Side-chain swaps in a nanobody against a bacteriocin immunity protein

The target is a bacterial bacteriocin immunity protein: MKKMTKKELIELVKKIKNCEGSEEEIDDMIDILEKNIIYPDISNLIFYDEKTPEEIIDIALAYKAIQL

The starting nanobody, numbered sequentially rather than by an antibody scheme: QVQLVESGGGSVQAGGSLRLSCAASGYTFSNKVVGWFRQAPGKEREGVAALVTRLGTAYYADSVKGRFTVSLDNAKNTVYLQMNSLKPEDTALYYCAADSGYISYDSDVEEFFYWGQGTQVTVSA

Every structure and binding effect described here is predicted by computation, not measured.

1. The first variant is p.Val52Asn, in the binder's CDR2, where the valine rests against target Asp58. The modelled interaction gets much weaker, and the swap is dropped. Asn52 only grazes target Glu55, Asp58 and Ile59, so a polar amide seems a poor substitute for a compact hydrophobic group against this helix.

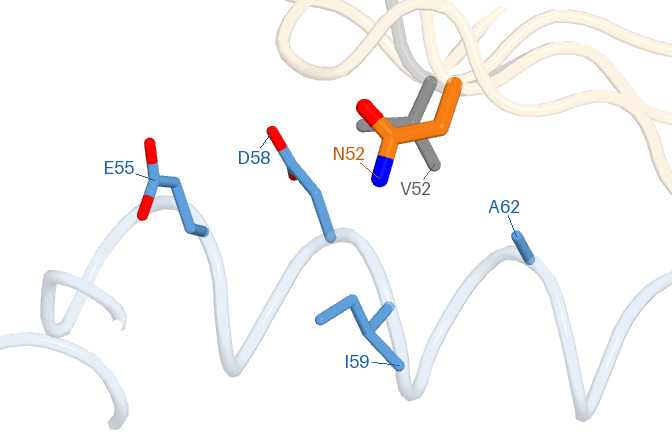
The p.Val52Asn swap near target Glu55, Asp58, Ile59 and Ala62, with the old side chain gray, the new one orange and target residues blue. Only one of the repeated predictions is pictured each time, with dashes for its possible hydrogen bonds; the text counts only contacts that most of the models share.

2. In CDR3, p.Ile103Val shortens a residue that touches target Leu9 and shares a backbone hydrogen bond with target Met4. The swap is predicted to be tolerated, without gain, and is not kept. Valine loses that bond but meets both Leu9 and Leu61 of the target, which may even things out.

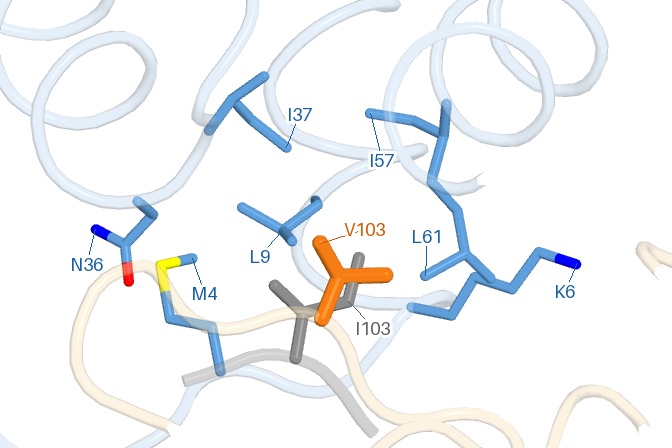
The p.Ile103Val swap with target Met4, Leu9 and Leu61.

3. Next door, p.Tyr102Phe removes the hydroxyl from a ring lying against target Thr5. The modelled interface is essentially unchanged, and tyrosine stays. The phenylalanine leans on target Lys3 instead, suggesting that neither the hydroxyl nor the Thr5 contact matters much.

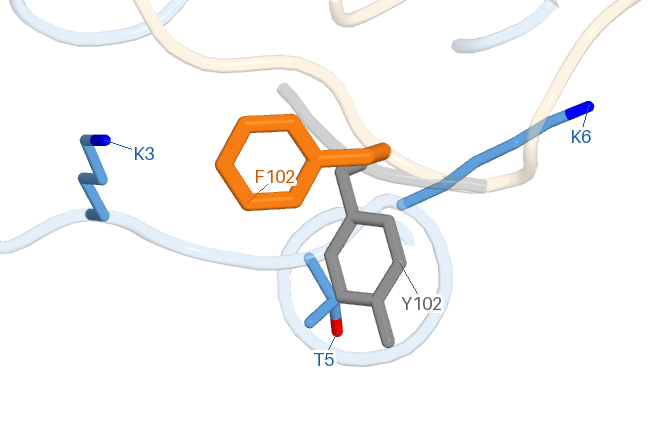
The p.Tyr102Phe swap beside target Lys3, Thr5 and Lys6.

4. With p.Ile103Leu, the binder residue beside target Met4 and Leu9 changes its branching. The calculation has no preference, so isoleucine remains. Leucine keeps the Leu9 contact without the backbone bond; as with valine, an aliphatic side chain appears to be enough.

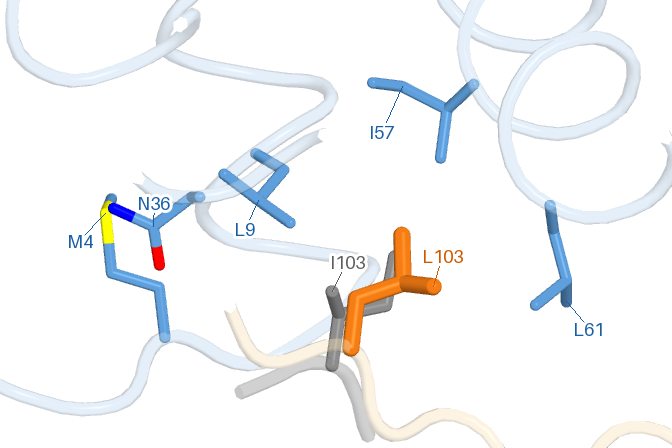
The p.Ile103Leu swap with target Met4, Leu9 and Leu61.

5. The swap p.Tyr105Met replaces a CDR3 ring that touches target Met1 and Asn36 and hydrogen-bonds to the Met1 backbone. Predicted binding holds level, and the starting design stands. Methionine lies along target Met1, Lys35 and Asn36 without the hydrogen bond, which is therefore probably dispensable.

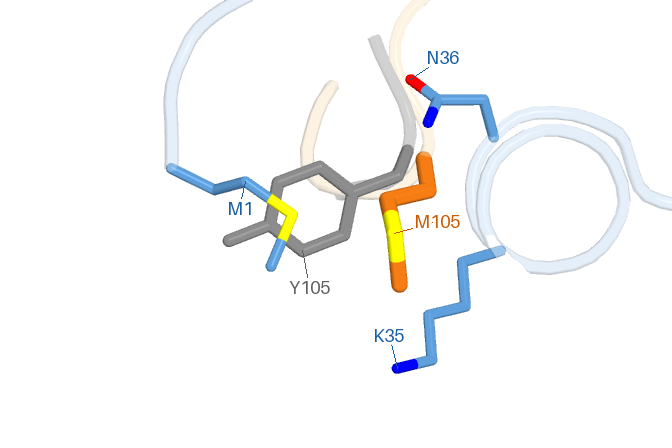
The p.Tyr105Met swap among target Met1, Lys35 and Asn36.

6. This variant combines p.Asp99Glu, p.Tyr105Phe and p.Phe112Leu, all in CDR3. Binder Asp99 forms a salt bridge with target Lys6 and touches Leu61, close to the like charge of Asp58; binder Tyr105 meets target Met1 and Asn36; binder Phe112 covers target Leu61 and Lys64. The modelled interface improves, making this the best design so far. Glu99 and Leu112 keep their predecessors' partners, while Phe105 gives up the hydrogen bond and adds target Lys35. Such similar contacts do not explain the gain, and this variant cannot assign it to any one swap.

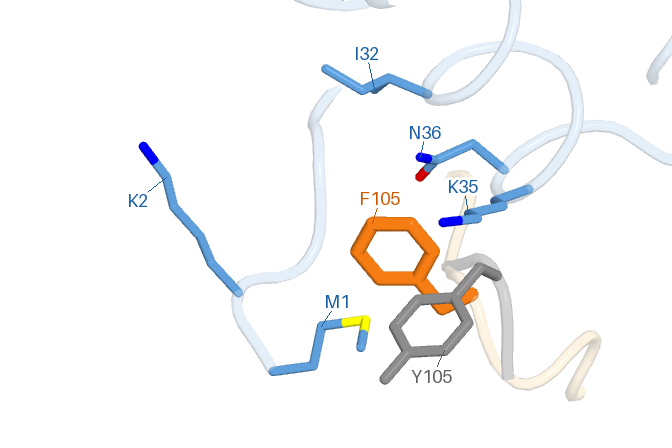
The p.Tyr105Phe swap near target Met1, Lys35 and Asn36.

7. Back in CDR2, p.Tyr59Glu replaces a ring whose partner is target Ala62. The swap is predicted to strengthen binding and is carried forward. Glu59 runs along target Ala62, Tyr63 and Ile66 and hydrogen-bonds to Gln67. A slimmer, flexible side chain probably fits this end of the helix better, with its carboxylate reaching a polar partner.

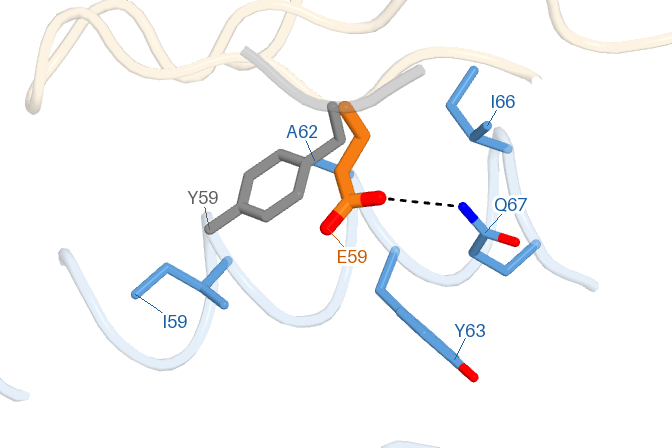
The p.Tyr59Glu swap with target Ala62, Tyr63, Ile66 and Gln67.

8. The swap p.Tyr102Glu puts an acid in place of the CDR3 ring, which now rests on target Lys3. The calculation favors it, and it joins the best design so far. Glu102 itself holds no steady contact with the target. Elsewhere, binder Phe105 gains a backbone hydrogen bond with target Met4, binder Ser107 gains one with target Lys64, and binder Glu59 settles against target Gln67. The benefit looks indirect, perhaps because losing the ring lets the loop reseat.

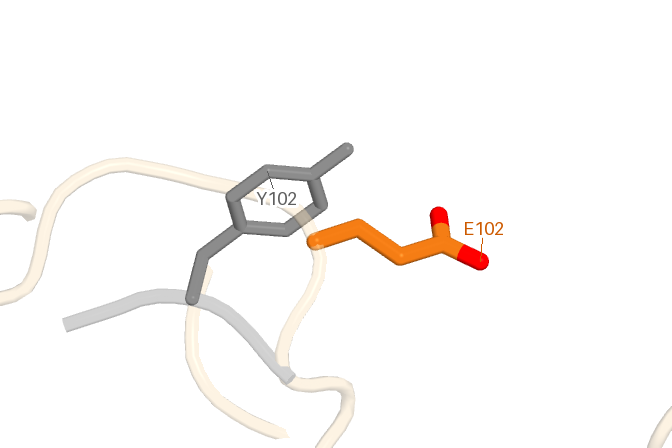
The p.Tyr102Glu swap, with the old binder laid onto the new pose and no target residue close enough to draw.

9. Three tyrosines return together in p.Glu59Tyr, p.Glu102Tyr and p.Phe105Tyr. Binder Glu59 bonds to target Gln67, binder Glu102 has no steady partner, and binder Phe105 by now sits in a hydrophobic pocket of target Leu9, Ile37, Ile57, Ala60 and Leu61. The modelled interface deteriorates sharply, and none is kept. Tyr59 loses the Gln67 bond, Tyr102 touches target Lys3 and Thr5, and Tyr105 lies outside the pocket, against target Lys35, Asn36 and Ile38. Burying a hydroxyl there may be costly, but the three effects cannot be separated here.

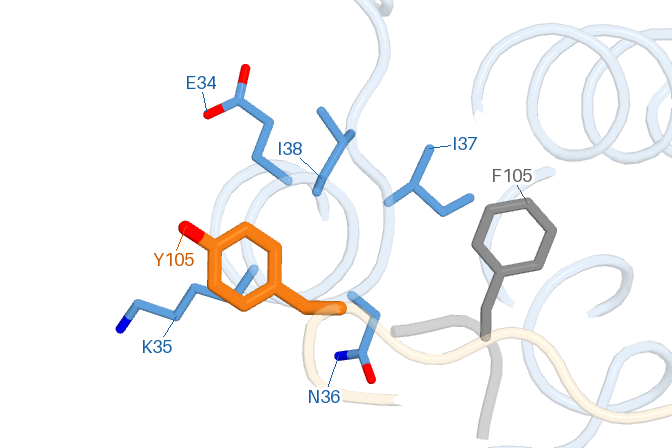
The p.Phe105Tyr swap near target Lys35, Asn36 and Ile38, with the old binder laid onto the new pose.

10. In CDR2, p.Arg54Tyr replaces an arginine that lies along target Glu54 and Glu55 and forms a salt bridge with Asp58, though near the target's positive Lys6. This is predicted to weaken binding, so arginine stays. Tyrosine still touches Glu55 and hydrogen-bonds to Asp58, but a neutral group apparently serves this acidic patch less well than a positive one.

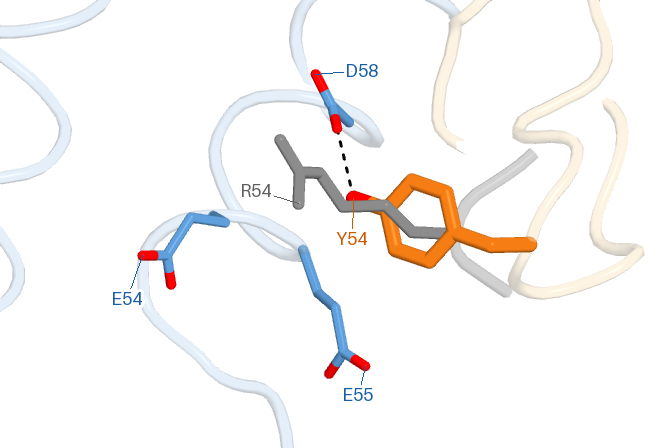
The p.Arg54Tyr swap facing target Glu54, Glu55 and Asp58.

11. The swap p.Phe113Gln changes a CDR3 ring that covers target Leu61 and Ala65. It is disfavored by the calculation and discarded. Glutamine finds no lasting contact, and the backbone bonds of binder Phe105 and Ser107 disappear. The ring likely both shields a nonpolar surface and steadies the loop.

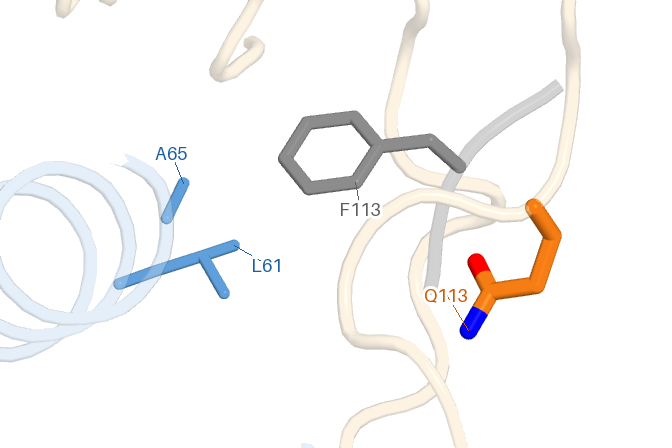
The p.Phe113Gln swap with target Leu61 and Ala65.

12. With p.Ala50Val, the CDR2 residue facing target Ala62 and Ile66 grows larger. The change is predicted to be tolerated but no better, and alanine is retained. Valine touches the same residues, so there seems to be room for it but nothing more to reach.

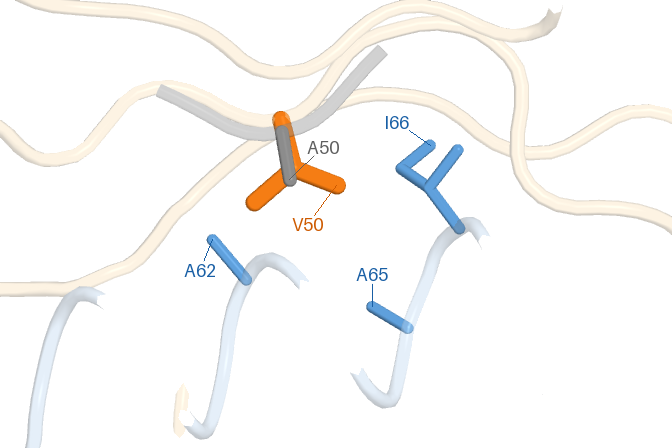
The p.Ala50Val swap opposite target Ala62, Ala65 and Ile66.

13. Now p.Glu59Tyr is made alone, replacing the glutamate that spans target Ala62, Tyr63, Ile66 and Gln67. The modelled interaction gets far weaker, and Glu59 stays. Tyrosine reaches only Ala62, and binder Phe105 loses its backbone bond to target Met4. This supports the value of glutamate's fit, and this swap could by itself account for much of the loss in variant 9.

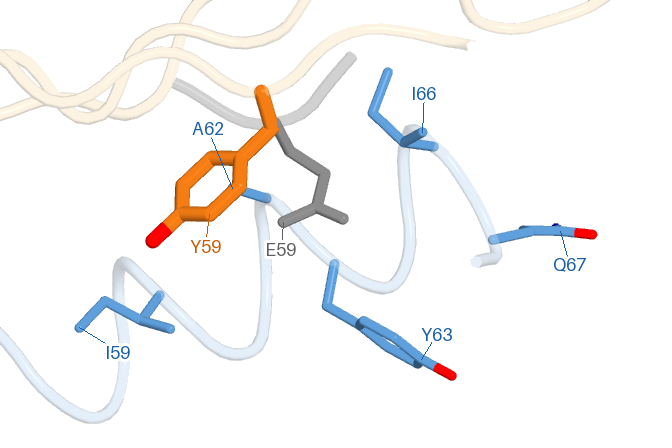
The p.Glu59Tyr swap with target Ala62, Tyr63, Ile66 and Gln67.

14. In CDR3, p.Asp106Gln alters a residue that only brushes target Lys3, Asn36 and Lys64. The calculation is indifferent, and the swap is left behind. Glutamine touches target Asn36 and hydrogen-bonds to the backbone of target Lys35, but such a peripheral bond may do little more than replace bonds to water.

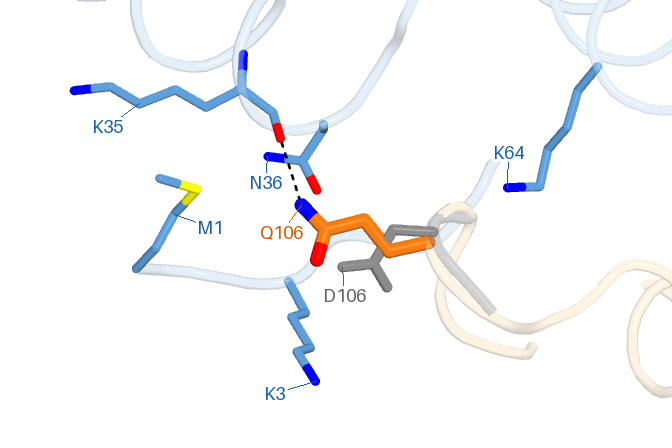
The p.Asp106Gln swap near target Lys3, Lys35, Asn36 and Lys64.

15. This variant brings together p.Leu55His, p.Ser107Trp and p.Leu112Gln. Binder Leu55, in CDR2, touches target Lys51, Glu55 and Ile59; in CDR3, Ser107 makes a backbone hydrogen bond to target Lys64, and Leu112 lies on target Leu61 and Lys64. The set is predicted to be very damaging and is rejected. His55 keeps only Glu55, Trp107 leans on Lys64, Gln112 has no stable partner, and binder Glu59 loses its bond to target Gln67. Making both leucines polar is a plausible cause, though no single swap can be blamed.

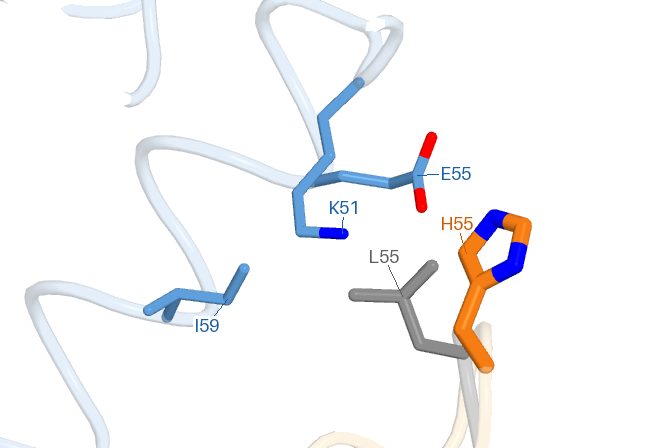
The p.Leu55His swap with target Lys51, Glu55 and Ile59.

16. The swap p.Glu99Asp shortens the CDR3 acid that pairs with target Lys6 and lies against both that lysine and target Leu61. The modelled interaction gets weaker, so glutamate is kept. Aspartate preserves the salt bridge and the Leu61 contact but no longer nestles against the lysine, and binder Ser107 loses its bond to target Lys64. The extra methylene seems useful, and may have contributed in variant 6.

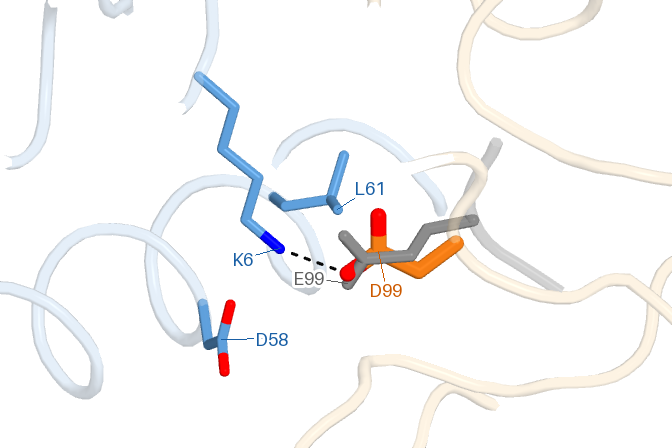
The p.Glu99Asp swap among target Lys6, Asp58 and Leu61.

17. At the same position, p.Glu99Met removes the charge that pairs with target Lys6 and sits near target Asp58. The calculation disfavors it, and Glu99 remains. Methionine touches Lys6 and Leu61 but cannot form the salt bridge, and relief from repulsion by Asp58 evidently does not compensate. Taken with the aspartate, this suggests the site needs both length and negative charge.

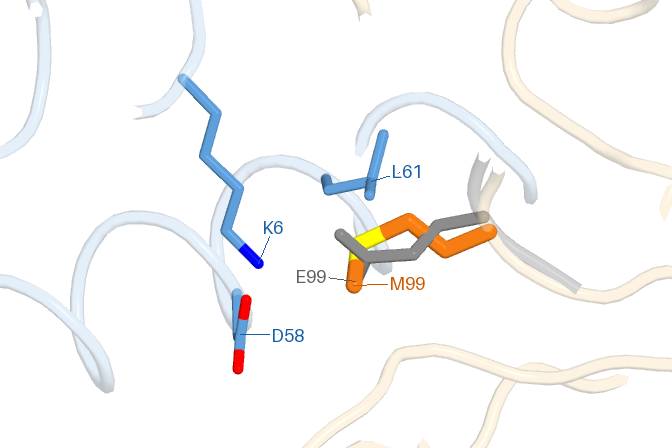
The p.Glu99Met swap among target Lys6, Asp58 and Leu61.

18. With p.Phe105His, a more polar ring replaces the one enclosed by target Leu9, Ile37, Ile57, Ala60 and Leu61. Predicted binding weakens greatly, and phenylalanine stays. Histidine sits outside the pocket, against target Asn36 and Ile38, with backbone bonds to Asn36 and Lys64, while binder Glu59 loses target Tyr63 and Gln67. As with tyrosine, a ring bearing polar atoms appears unsuited to this pocket.

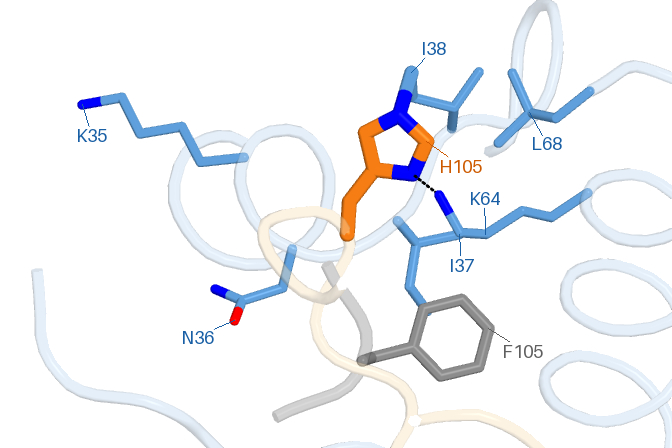
The p.Phe105His swap near target Asn36, Ile38 and Lys64, with the old binder laid onto the new pose.

19. On its own, p.Ser107Trp enlarges the CDR3 residue with a backbone bond to target Lys64. The modelled interface deteriorates, and serine is retained. Tryptophan keeps the bond and lies against the lysine, but binder Phe105 loses its bond to target Met4, and binder Val109 and Phe113 slip off target Lys64 and Leu61, respectively. The bulk probably displaces the loop. The loss is smaller than in variant 15, suggesting that one or both leucine swaps also cost something there.

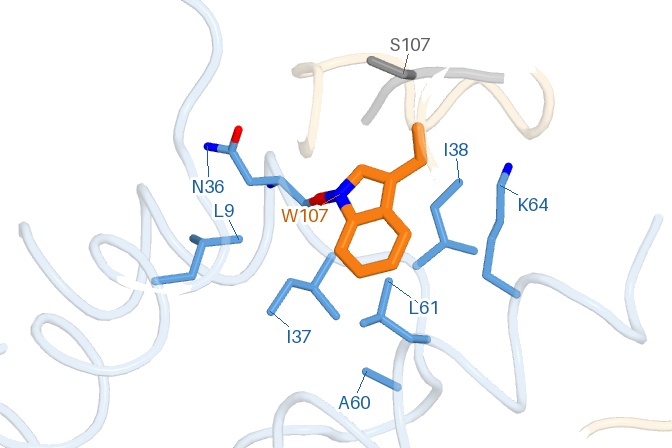
The p.Ser107Trp swap with target Leu9, Ile37, Leu61 and Lys64.

The best design overall is variant 8, carrying p.Tyr59Glu, p.Asp99Glu, p.Tyr102Glu, p.Tyr105Phe and p.Phe112Leu. Its modelled interaction is far stronger than that of the starting design, and its interface is predicted with confidence.

Its sequence is: QVQLVESGGGSVQAGGSLRLSCAASGYTFSNKVVGWFRQAPGKEREGVAALVTRLGTAEYADSVKGRFTVSLDNAKNTVYLQMNSLKPEDTALYYCAAESGEISFDSDVEELFYWGQGTQVTVSA

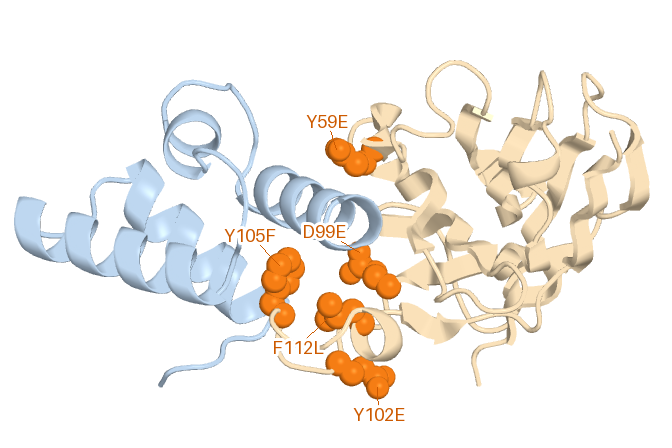
The final complex, with the target pale blue, the binder pale orange and the side chains that differ from the start as orange spheres.

The predictions favor a binder that covers the target helix from Glu54 to Gln67 with nonpolar side chains. Binder Val33, Phe37, Ala50, Val52, Leu55, Leu112 and Phe113 provide that cover, while Phe105 fills the pocket between target Leu9, Ile37, Ile57, Ala60 and Leu61. Around this core they favor well-placed charges on the binder: arginine at 54 for target Asp58, glutamate at 99 for target Lys6, and glutamate at 59 to follow the helix and bond to target Gln67. Glutamate is also preferred at binder position 102, apparently for its effect on the loop, and serine suits 107.

The calculations argue against polar amides at binder positions 52 and 113, a polar ring in the pocket at 105, tyrosine at 54 or 59, a shorter or uncharged residue at 99, and tryptophan at 107. Polar replacements at 55 and 112 are suspect, though tried only in combination. The modest changes made at 50, 103 and 106 leave predicted binding much as it was.